# Designing a nanobody against a DUF4157 domain

The starting design is a 116-residue nanobody whose three binding loops, CDR1 to CDR3, lie against a largely helical face of a DUF4157 domain-containing protein from Candidatus Woesebacteria. All structures and binding effects here are computed predictions, not measurements.

Target: MQIPSNVRVKKFPWTILPILSKYSAHAIYPNVYLPRNIYEDLLTKQPNSKNVSILVHEQTHIERQKQLGWLLWGFKYCFIGRFRLNEELEAIKSSMKYLKSKGKYWDTEKSAKSLSGYLYLWCVDFKTAKAKLEKAWSEA

Starting nanobody: QVQLQESGGGLVQPGGSLRLSCAASGDISSFLFAGWYRQSPGKQRELVATIISTGGTQHVYSVKGRFTISRENAKNAWYLQMNSLKPEDTGVYYCHAYSARTGDSWGQGTQVTVSS

Folding the sequences together gives this model.
């Protein structure tokens, strides 16, 4: 698969931050930053559909940062839990749409645990996260 | 809401080629992904090929090597080049695009018939 020109591999210093160094991709308009293993998979002839969905997820963030302005978006994302939740749900909906089109399934239990945990600064409780994710998947 | 218009369908003999075009009423650079679906008689609509907003492409296995999706931002259009056509490729072909802002957009469909 050809990799879009705005997609970069995560490098130092992004790789030294414990919470941000996991398999998290980041989107800072205009660029998407991917962990090296995801980036390398996307270069193959048949990349994993989950990794393509991660790219779709981050490109959703890029489009929304473009519309609101990346400084204001970044500030609200960092300091307003409801904004962070809403932005992640919009990106997840795009990934769900892509994966459902490929005949794949979305694990709402796993994603609810992630969304309600430390990676997103506990922006939502598990029960609420799971309900919203199940609704999003049914509507995808 | 963006409107999509297919063209290029028709009747073709096995082994022949067709090129489908999808024209959009708006700027396609905002779509996260776009593609082509087809619906054969008596079957559900199925994905044929996808193009991601930034150029990446994927094709369903049954058409890989025969069909090629491409995109032309200057004309707000994307295309499906269909080579080595088989009777099982017969169906109605729909273009599709997805934007996080506006959601799904679908064309009305164009008939492709592969028959002797």
């Amino acid at each position: 698969m050809q990799i879009p020109s705005n997609v970069r591999v995560k490098k130092f210093p992004w790789t030294i931050l414990p919470i941000l160094s996991k398999y998290s991709a980041h989107a800072i308009y205009p660029n998407v930053y991917l962990p090296r293993n995801i980036y390398e998979d996307l270069l193959t002839k048949q990349p994993n559909s989950k990794n393509v969905s991660i790219l779709v997820h981050e490109q959703t963030h890029i489009e929304r940062q473009k519309q609101l302005g990346w400084l204001l978006w970044g500030f609200k994302y960092c300091f307003i839990g409801r904004f962070r939740l809403n932005e992640e749900l919009e990106a997840i909906k795009s990934s769900m749409k892509y994966l459902k089109s490929k005949g794949k399934y979305w694990d709402t239990e796993k994603s609810a645990k992630s969304l309600s945990g430390y990676l997103y600064l506990w922006c939502v409780d598990f029960k609420t996260a799971k309900a919203k994710l199940e609704k999003a998947w049914s509507e995808a | 809401q963006v409107q999509l218009q297919e063209s290029g369908g028709g009747l073709v003999q096995p082994g022949g080629s067709l090129r489908l075009s999808c024209a959009a009423s708006g700027d396609i650079s905002s779509f996260l992904f776009a593609g082509w679906y087809r619906q054969s008689p008596g079957k559900q609509r199925e994905l044929v090929a996808t193009i991601i907003s930034t150029g990446g492409t994927q094709h369903v296995y049954s058409v890989k090597g025969r069909f090629t999706i491409s995109r032309e931002n200057a004309k707000n259009a994307w295309y499906l080049q269909m080579n080595s056509l088989k009777p099982e490729d017969t169906g109605v072909y729909y273009c599709h695009a997805y934007s996080a802002r506006t959601g799904d957009s679908w064309g009305q469909g164009t008939q492709v018939t592969v028959s002797s």

Numbering is sequential along each chain, not by an antibody scheme. In CDR1, L32 rests on target Q59 and T60, and F33 on target V56, K97 and Y98. In CDR2, T54 touches target P4 and hydrogen-bonds to target Q59, while Q58 hydrogen-bonds to target Y98. In CDR3, the binder's own Y98 lies against target S94 and K97, R101 reaches target Q67, and D104 forms a salt bridge with target K97.

Each step makes one swap in the running best, initially this design, and is compared with it.

## CDR1 and CDR2

What does I52F do in CDR2?

Result: Predicted affinity is about the same, so I52 stays. Isoleucine grazes target M1 and V52, while the larger ring settles against both. Binder T54 and T57 also gain hydrogen bonds near the target's N-terminus, with no net benefit.

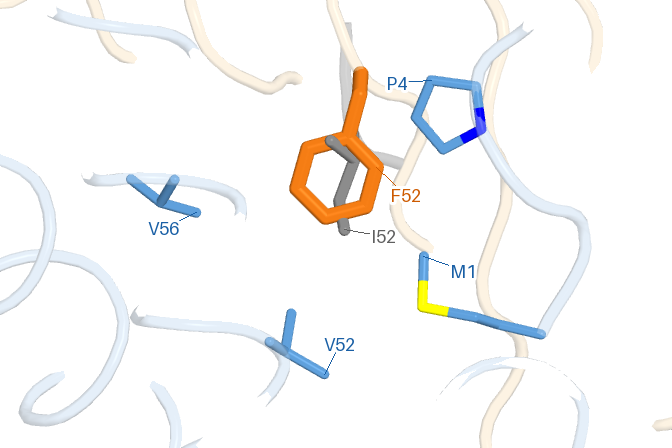
I52F near target M1, P4, V52 and V56, with the old side chain gray, the new one orange and target residues blue. The close-ups each come from a single predicted structure, whose polar contacts are dashed; the text counts only contacts that most of the models share.

How does S30D fare in CDR1?

Result: Predicted affinity hardly changes, and S30 stays. Serine brushes target E63, and aspartate puts a like charge beside it. New contacts from binder I52 and A100 may offset any repulsion.

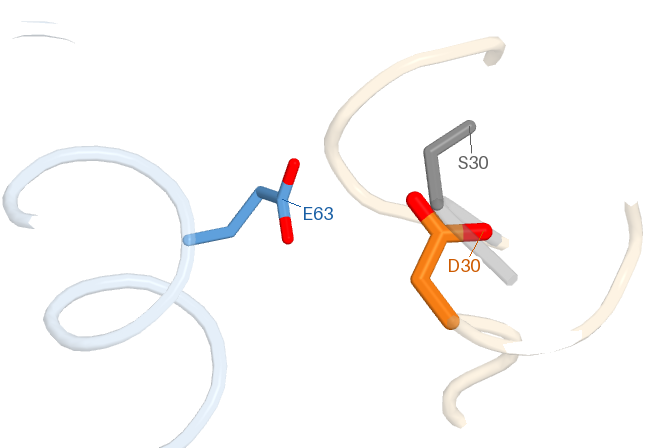
S30D beside target E63.

What happens with L32S?

Result: Predicted affinity is far lower, and the swap is dropped. Leucine lies against target Q59 and T60, whereas the serine variant cannot be placed reliably. A small polar group probably leaves that surface uncovered.

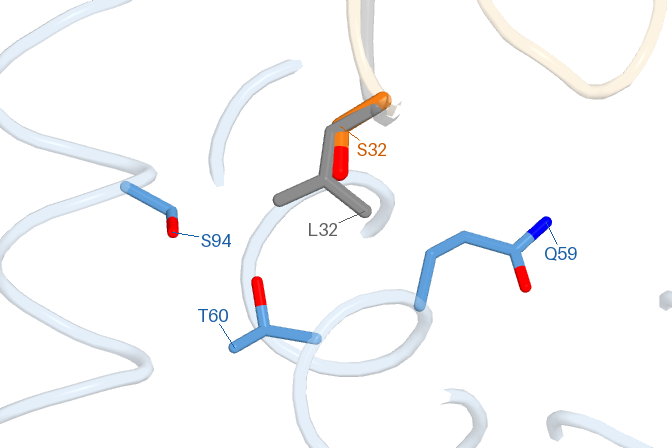
L32S overlaid on the earlier pose, with target Q59, T60 and S94.

And F33S, next door?

Result: Predicted affinity decreases, so F33 remains. Its ring covers target V56, K97 and Y98, a nonpolar patch that serine is presumably too small to fill. The variant's pose is uncertain.

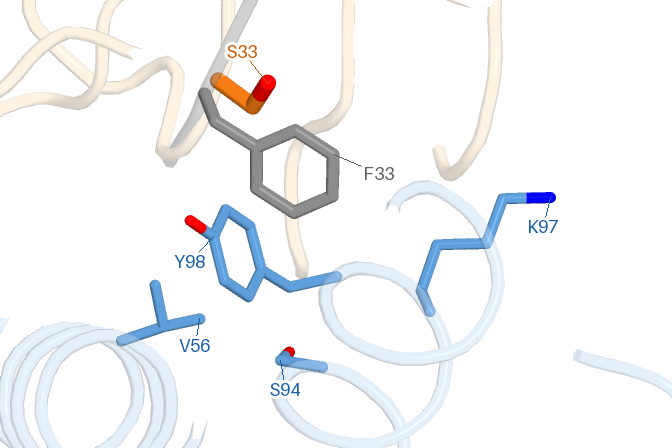
F33S overlaid on the earlier pose, with target V56, S94, K97 and Y98.

What comes of S53L in CDR2?

Result: Predicted affinity is higher, and this becomes the running best. Neither residue touches the target consistently. Binder A100 gains contact with target T60 and binder Q58 loses its hydrogen bond, but these changes do not clearly explain the gain.

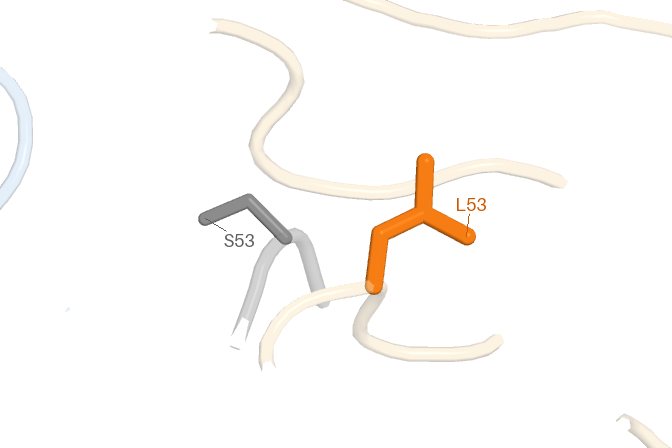
S53L, with no target residue close enough to draw.

## CDR3 and the edge of CDR1

How does R101Y affect CDR3?

Result: Predicted affinity decreases sharply, and R101 is retained. Arginine lightly touches target E63 and Q67, while tyrosine lies against target R64 and Q67. The closer fit may not repay the loss of a positive charge near E63.

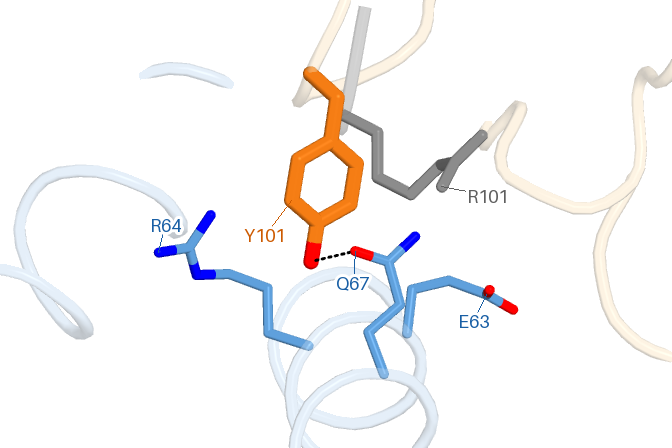
R101Y with target E63, R64 and Q67.

What does S29N do in CDR1?

Result: Predicted affinity is much lower, so S29 stays. Serine skims target E63 and K66, and asparagine makes no lasting contact. So small a change in contacts does not explain the drop.

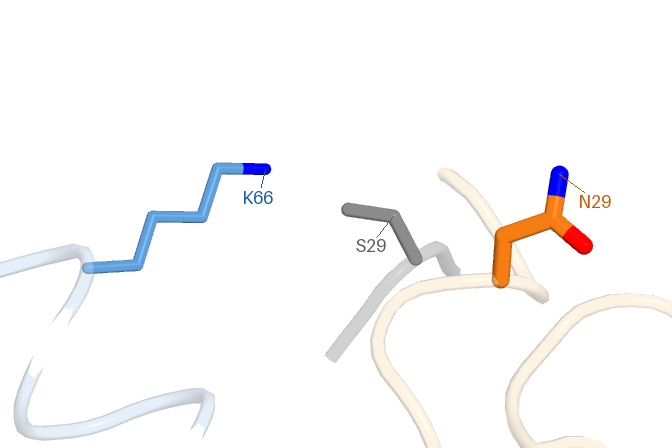
S29N near target K66.

What about R101H?

Result: Predicted affinity is lower, and the swap is set aside. Histidine rests on target Q67 but gives up arginine's light touch on target E63. Shorter and mostly neutral, it probably complements that acid less well.

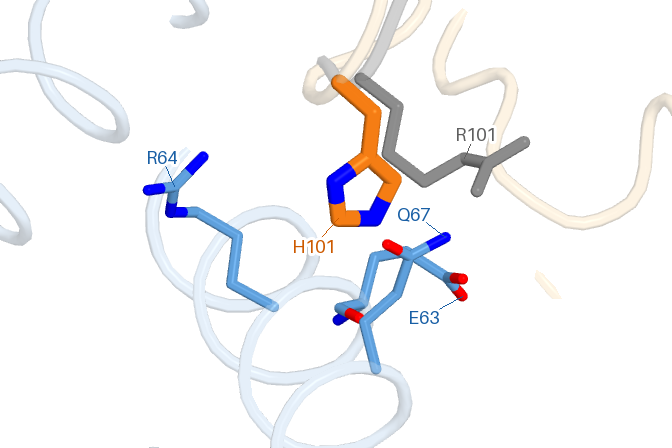
R101H with target E63, R64 and Q67.

Where does Y98N in CDR3 lead?

Result: Predicted affinity decreases steeply, so the binder keeps Y98. Its ring lies along target S94 and K97, a broad contact that asparagine is unlikely to reproduce. No dependable pose emerges.

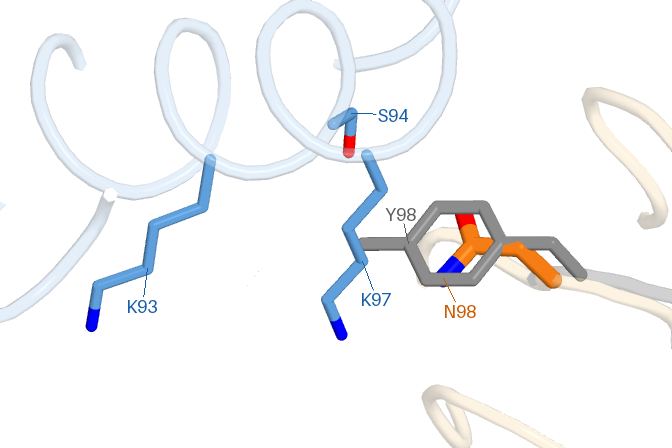
Binder Y98N with target K93, S94 and K97.

## The end of CDR2 and the center of the interface

What follows from Q58D?

Result: Predicted affinity increases, and D58 joins L53 in the running best. Glutamine has no stable contact at this stage, while aspartate nestles against target K102 and forms a salt bridge, a likely source of the gain. The pose shifts: binder T50 hydrogen-bonds to K102, L32 reaches target V56 and L53 meets target P4, while I52 leaves target M1.

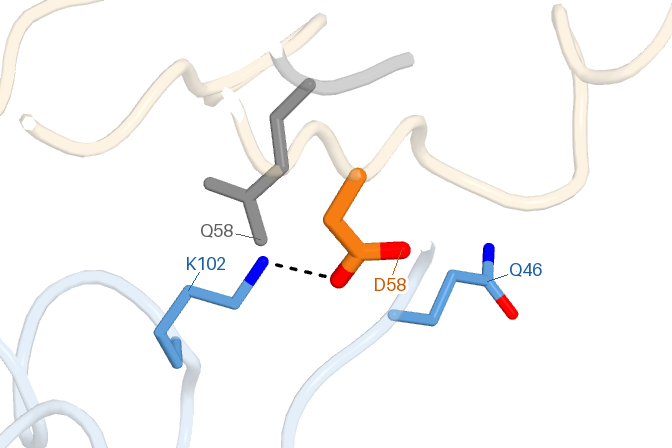
Q58D in the new pose, with target Q46 and K102.

How does Y98Q fare in this setting?

Result: Predicted affinity is far lower, and the swap is discarded. Binder Y98 now hydrogen-bonds to target S94 besides lying on S94 and K97. Glutamine, like asparagine, yields no trustworthy pose, suggesting that polar groups cannot replace the ring.

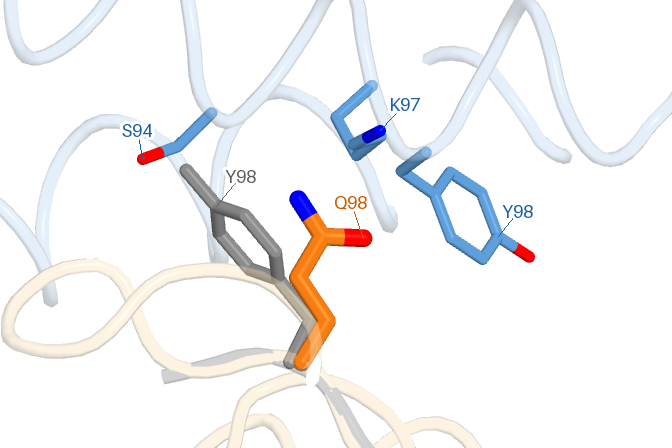
Binder Y98Q overlaid on the earlier pose, with target S94, K97 and Y98.

What does F33L do?

Result: Predicted affinity decreases greatly, so F33 stays. Phenylalanine sits on target K97 and Y98, while the leucine variant has no reliable placement. With serine also disfavored, the site seems to need the ring's size or flatness beyond simple hydrophobicity.

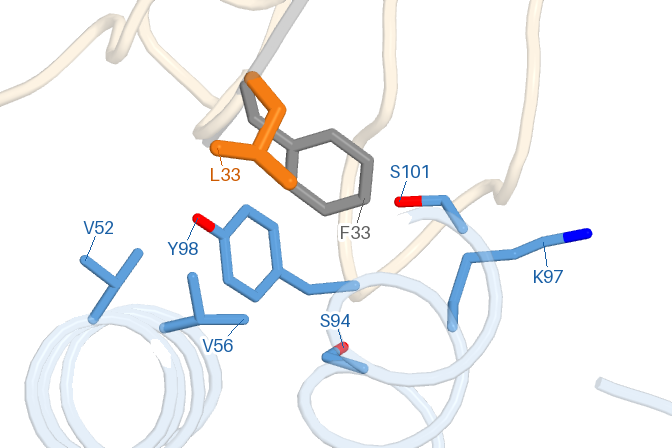
F33L overlaid on the earlier pose, with nearby target residues including V56, K97 and Y98.

What does L32S do with L53 and D58 present?

Result: Predicted affinity is again much lower, and L32 remains. Leucine covers target V56 and Q59, whereas serine only grazes V56. The binder moves, losing the T50 hydrogen bond and L53's contacts with target P4 and L55. Leucine's bulk probably helps seat the loops.

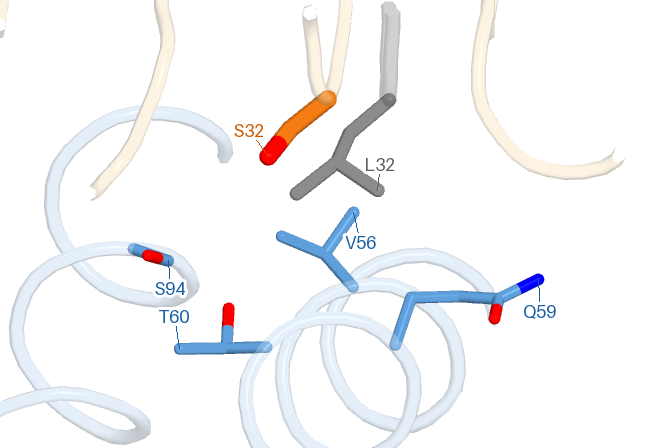
L32S with target V56, Q59, T60 and S94.

## CDR2 and the tip of CDR3

What is the effect of D58G?

Result: Predicted affinity is lower, so D58 is kept. Glycine loses the salt bridge to target K102 and merely brushes target Q2. The pose shifts and binder T50 also lets go of K102, supporting the idea that the charge pair anchors this side.

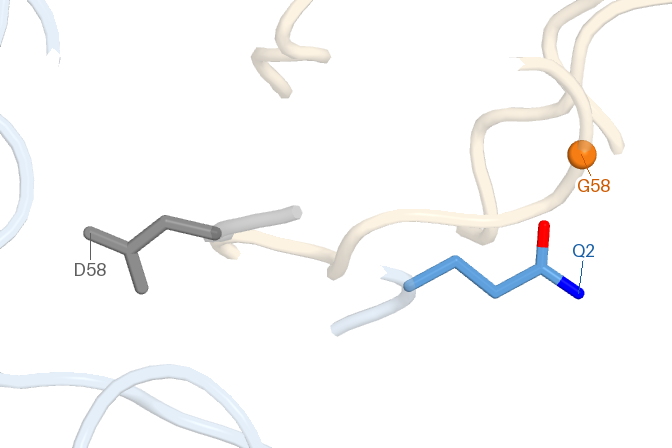
D58G in the variant's pose, with target Q2.

How about G55Y?

Result: Predicted affinity decreases, and G55 stays. Glycine skims target M1 and Q2, while tyrosine lies on target P4 and N6. The ring may displace the binder, since L32 leaves target V56, I52 leaves target Y98 and T50 releases target K102.

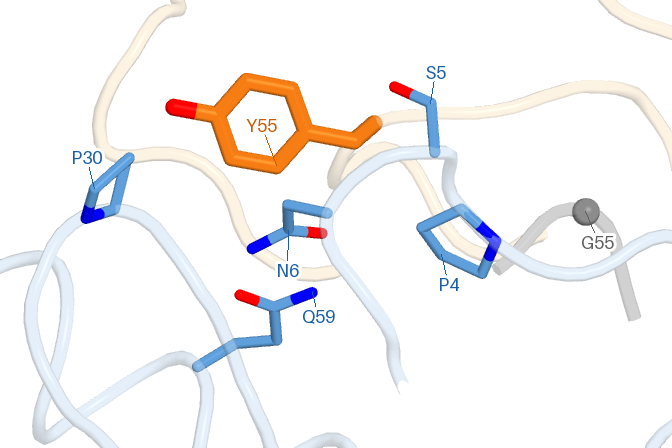
G55Y in the variant's pose, with nearby target residues including P4, N6 and Q59.

What does R101S change?

Result: Predicted affinity is lower, and R101 is retained. Arginine now lies against target E63, while serine holds no contact. The pose shifts, with the same losses at binder L32, I52 and T50. All three replacements suggest that length and positive charge suit this position.

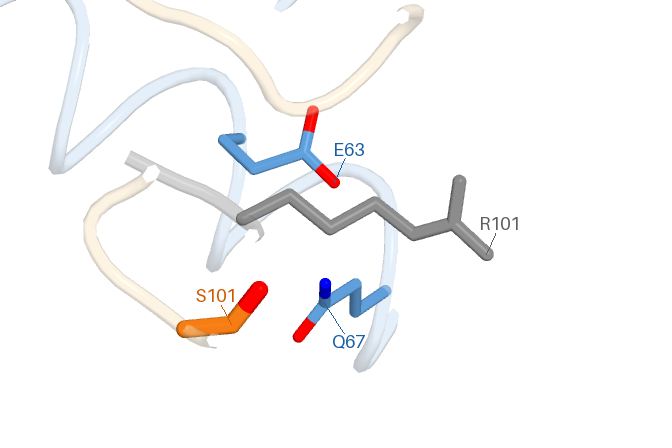
R101S with target E63 and Q67.

What happens with G56R?

Result: Predicted affinity decreases markedly, so G56 remains. Glycine lightly touches target M1 and K45. Arginine presses on both and on target P47, and hydrogen-bonds to the K45 backbone. However, binder T50 loses its bond to target K102 and D58 sits less snugly there, which may outweigh the additions.

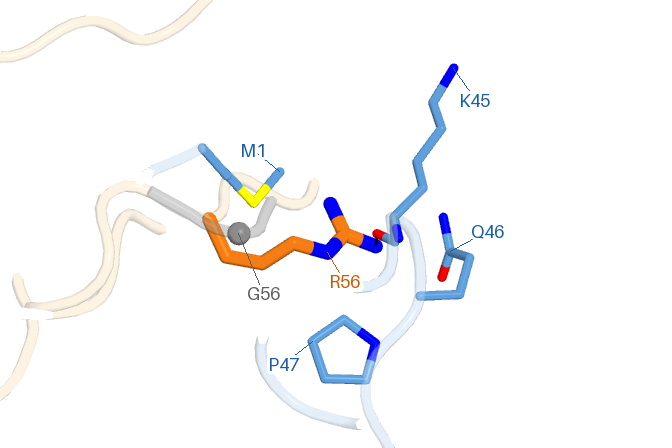
G56R with target M1, K45, Q46 and P47.

What does A100G do in CDR3?

Result: Predicted affinity is lower, and the swap is not kept. Alanine fits against target T60 and E63, while glycine only grazes target T60 and S94, and binder R101 slips off E63. The methyl group probably fills a small gap and steadies the loop.

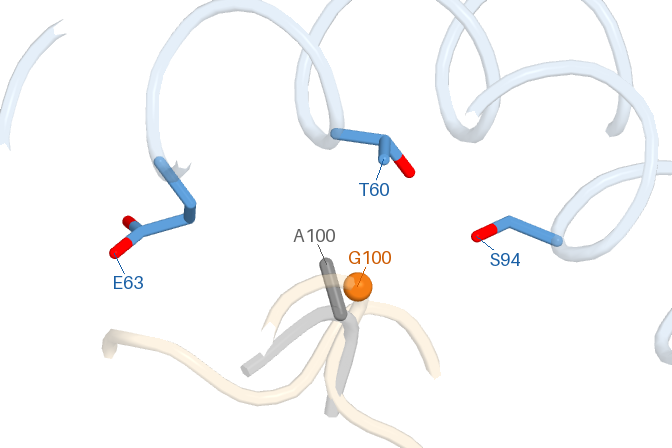
A100G with target T60, E63 and S94.

## What this target wants

The overall best design carries S53L and Q58D. Its predicted affinity is far higher than the starting design's, and its modelled interface is moderately confident.

Final nanobody: QVQLQESGGGLVQPGGSLRLSCAASGDISSFLFAGWYRQSPGKQRELVATIILTGGTDHVYSVKGRFTISRENAKNAWYLQMNSLKPEDTGVYYCHAYSARTGDSWGQGTQVTVSS

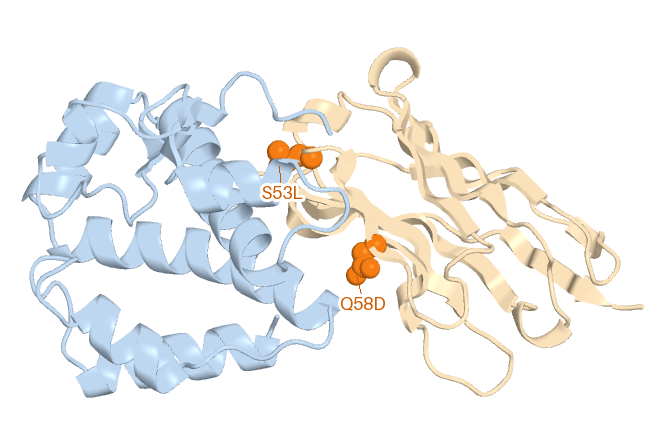
The final complex, target pale blue and binder pale orange, with side chains that differ from the start as orange spheres.

The predictions favor a nonpolar center: binder L32 against target V56 and Q59, and aromatic rings at binder 33, on target K97 and Y98, and at binder 98, on target S94 and K97.

Around it they favor complementary charges, with binder D58 paired with target K102, supported by T50, and binder R101 beside target E63. Binder D104 also pairs with target K97, though no step tests it. Leucine is preferred to serine at binder 53, which ends up against target P4 and L55, and alanine to glycine at binder 100.

The predictions argue against shrinking the central side chains, removing the charge at binder 58 or 101, placing asparagine at binder 29, or putting bulky residues in place of binder G55 and G56. Extra contacts at the rim appear to be a poor trade when they loosen the hold on target K102.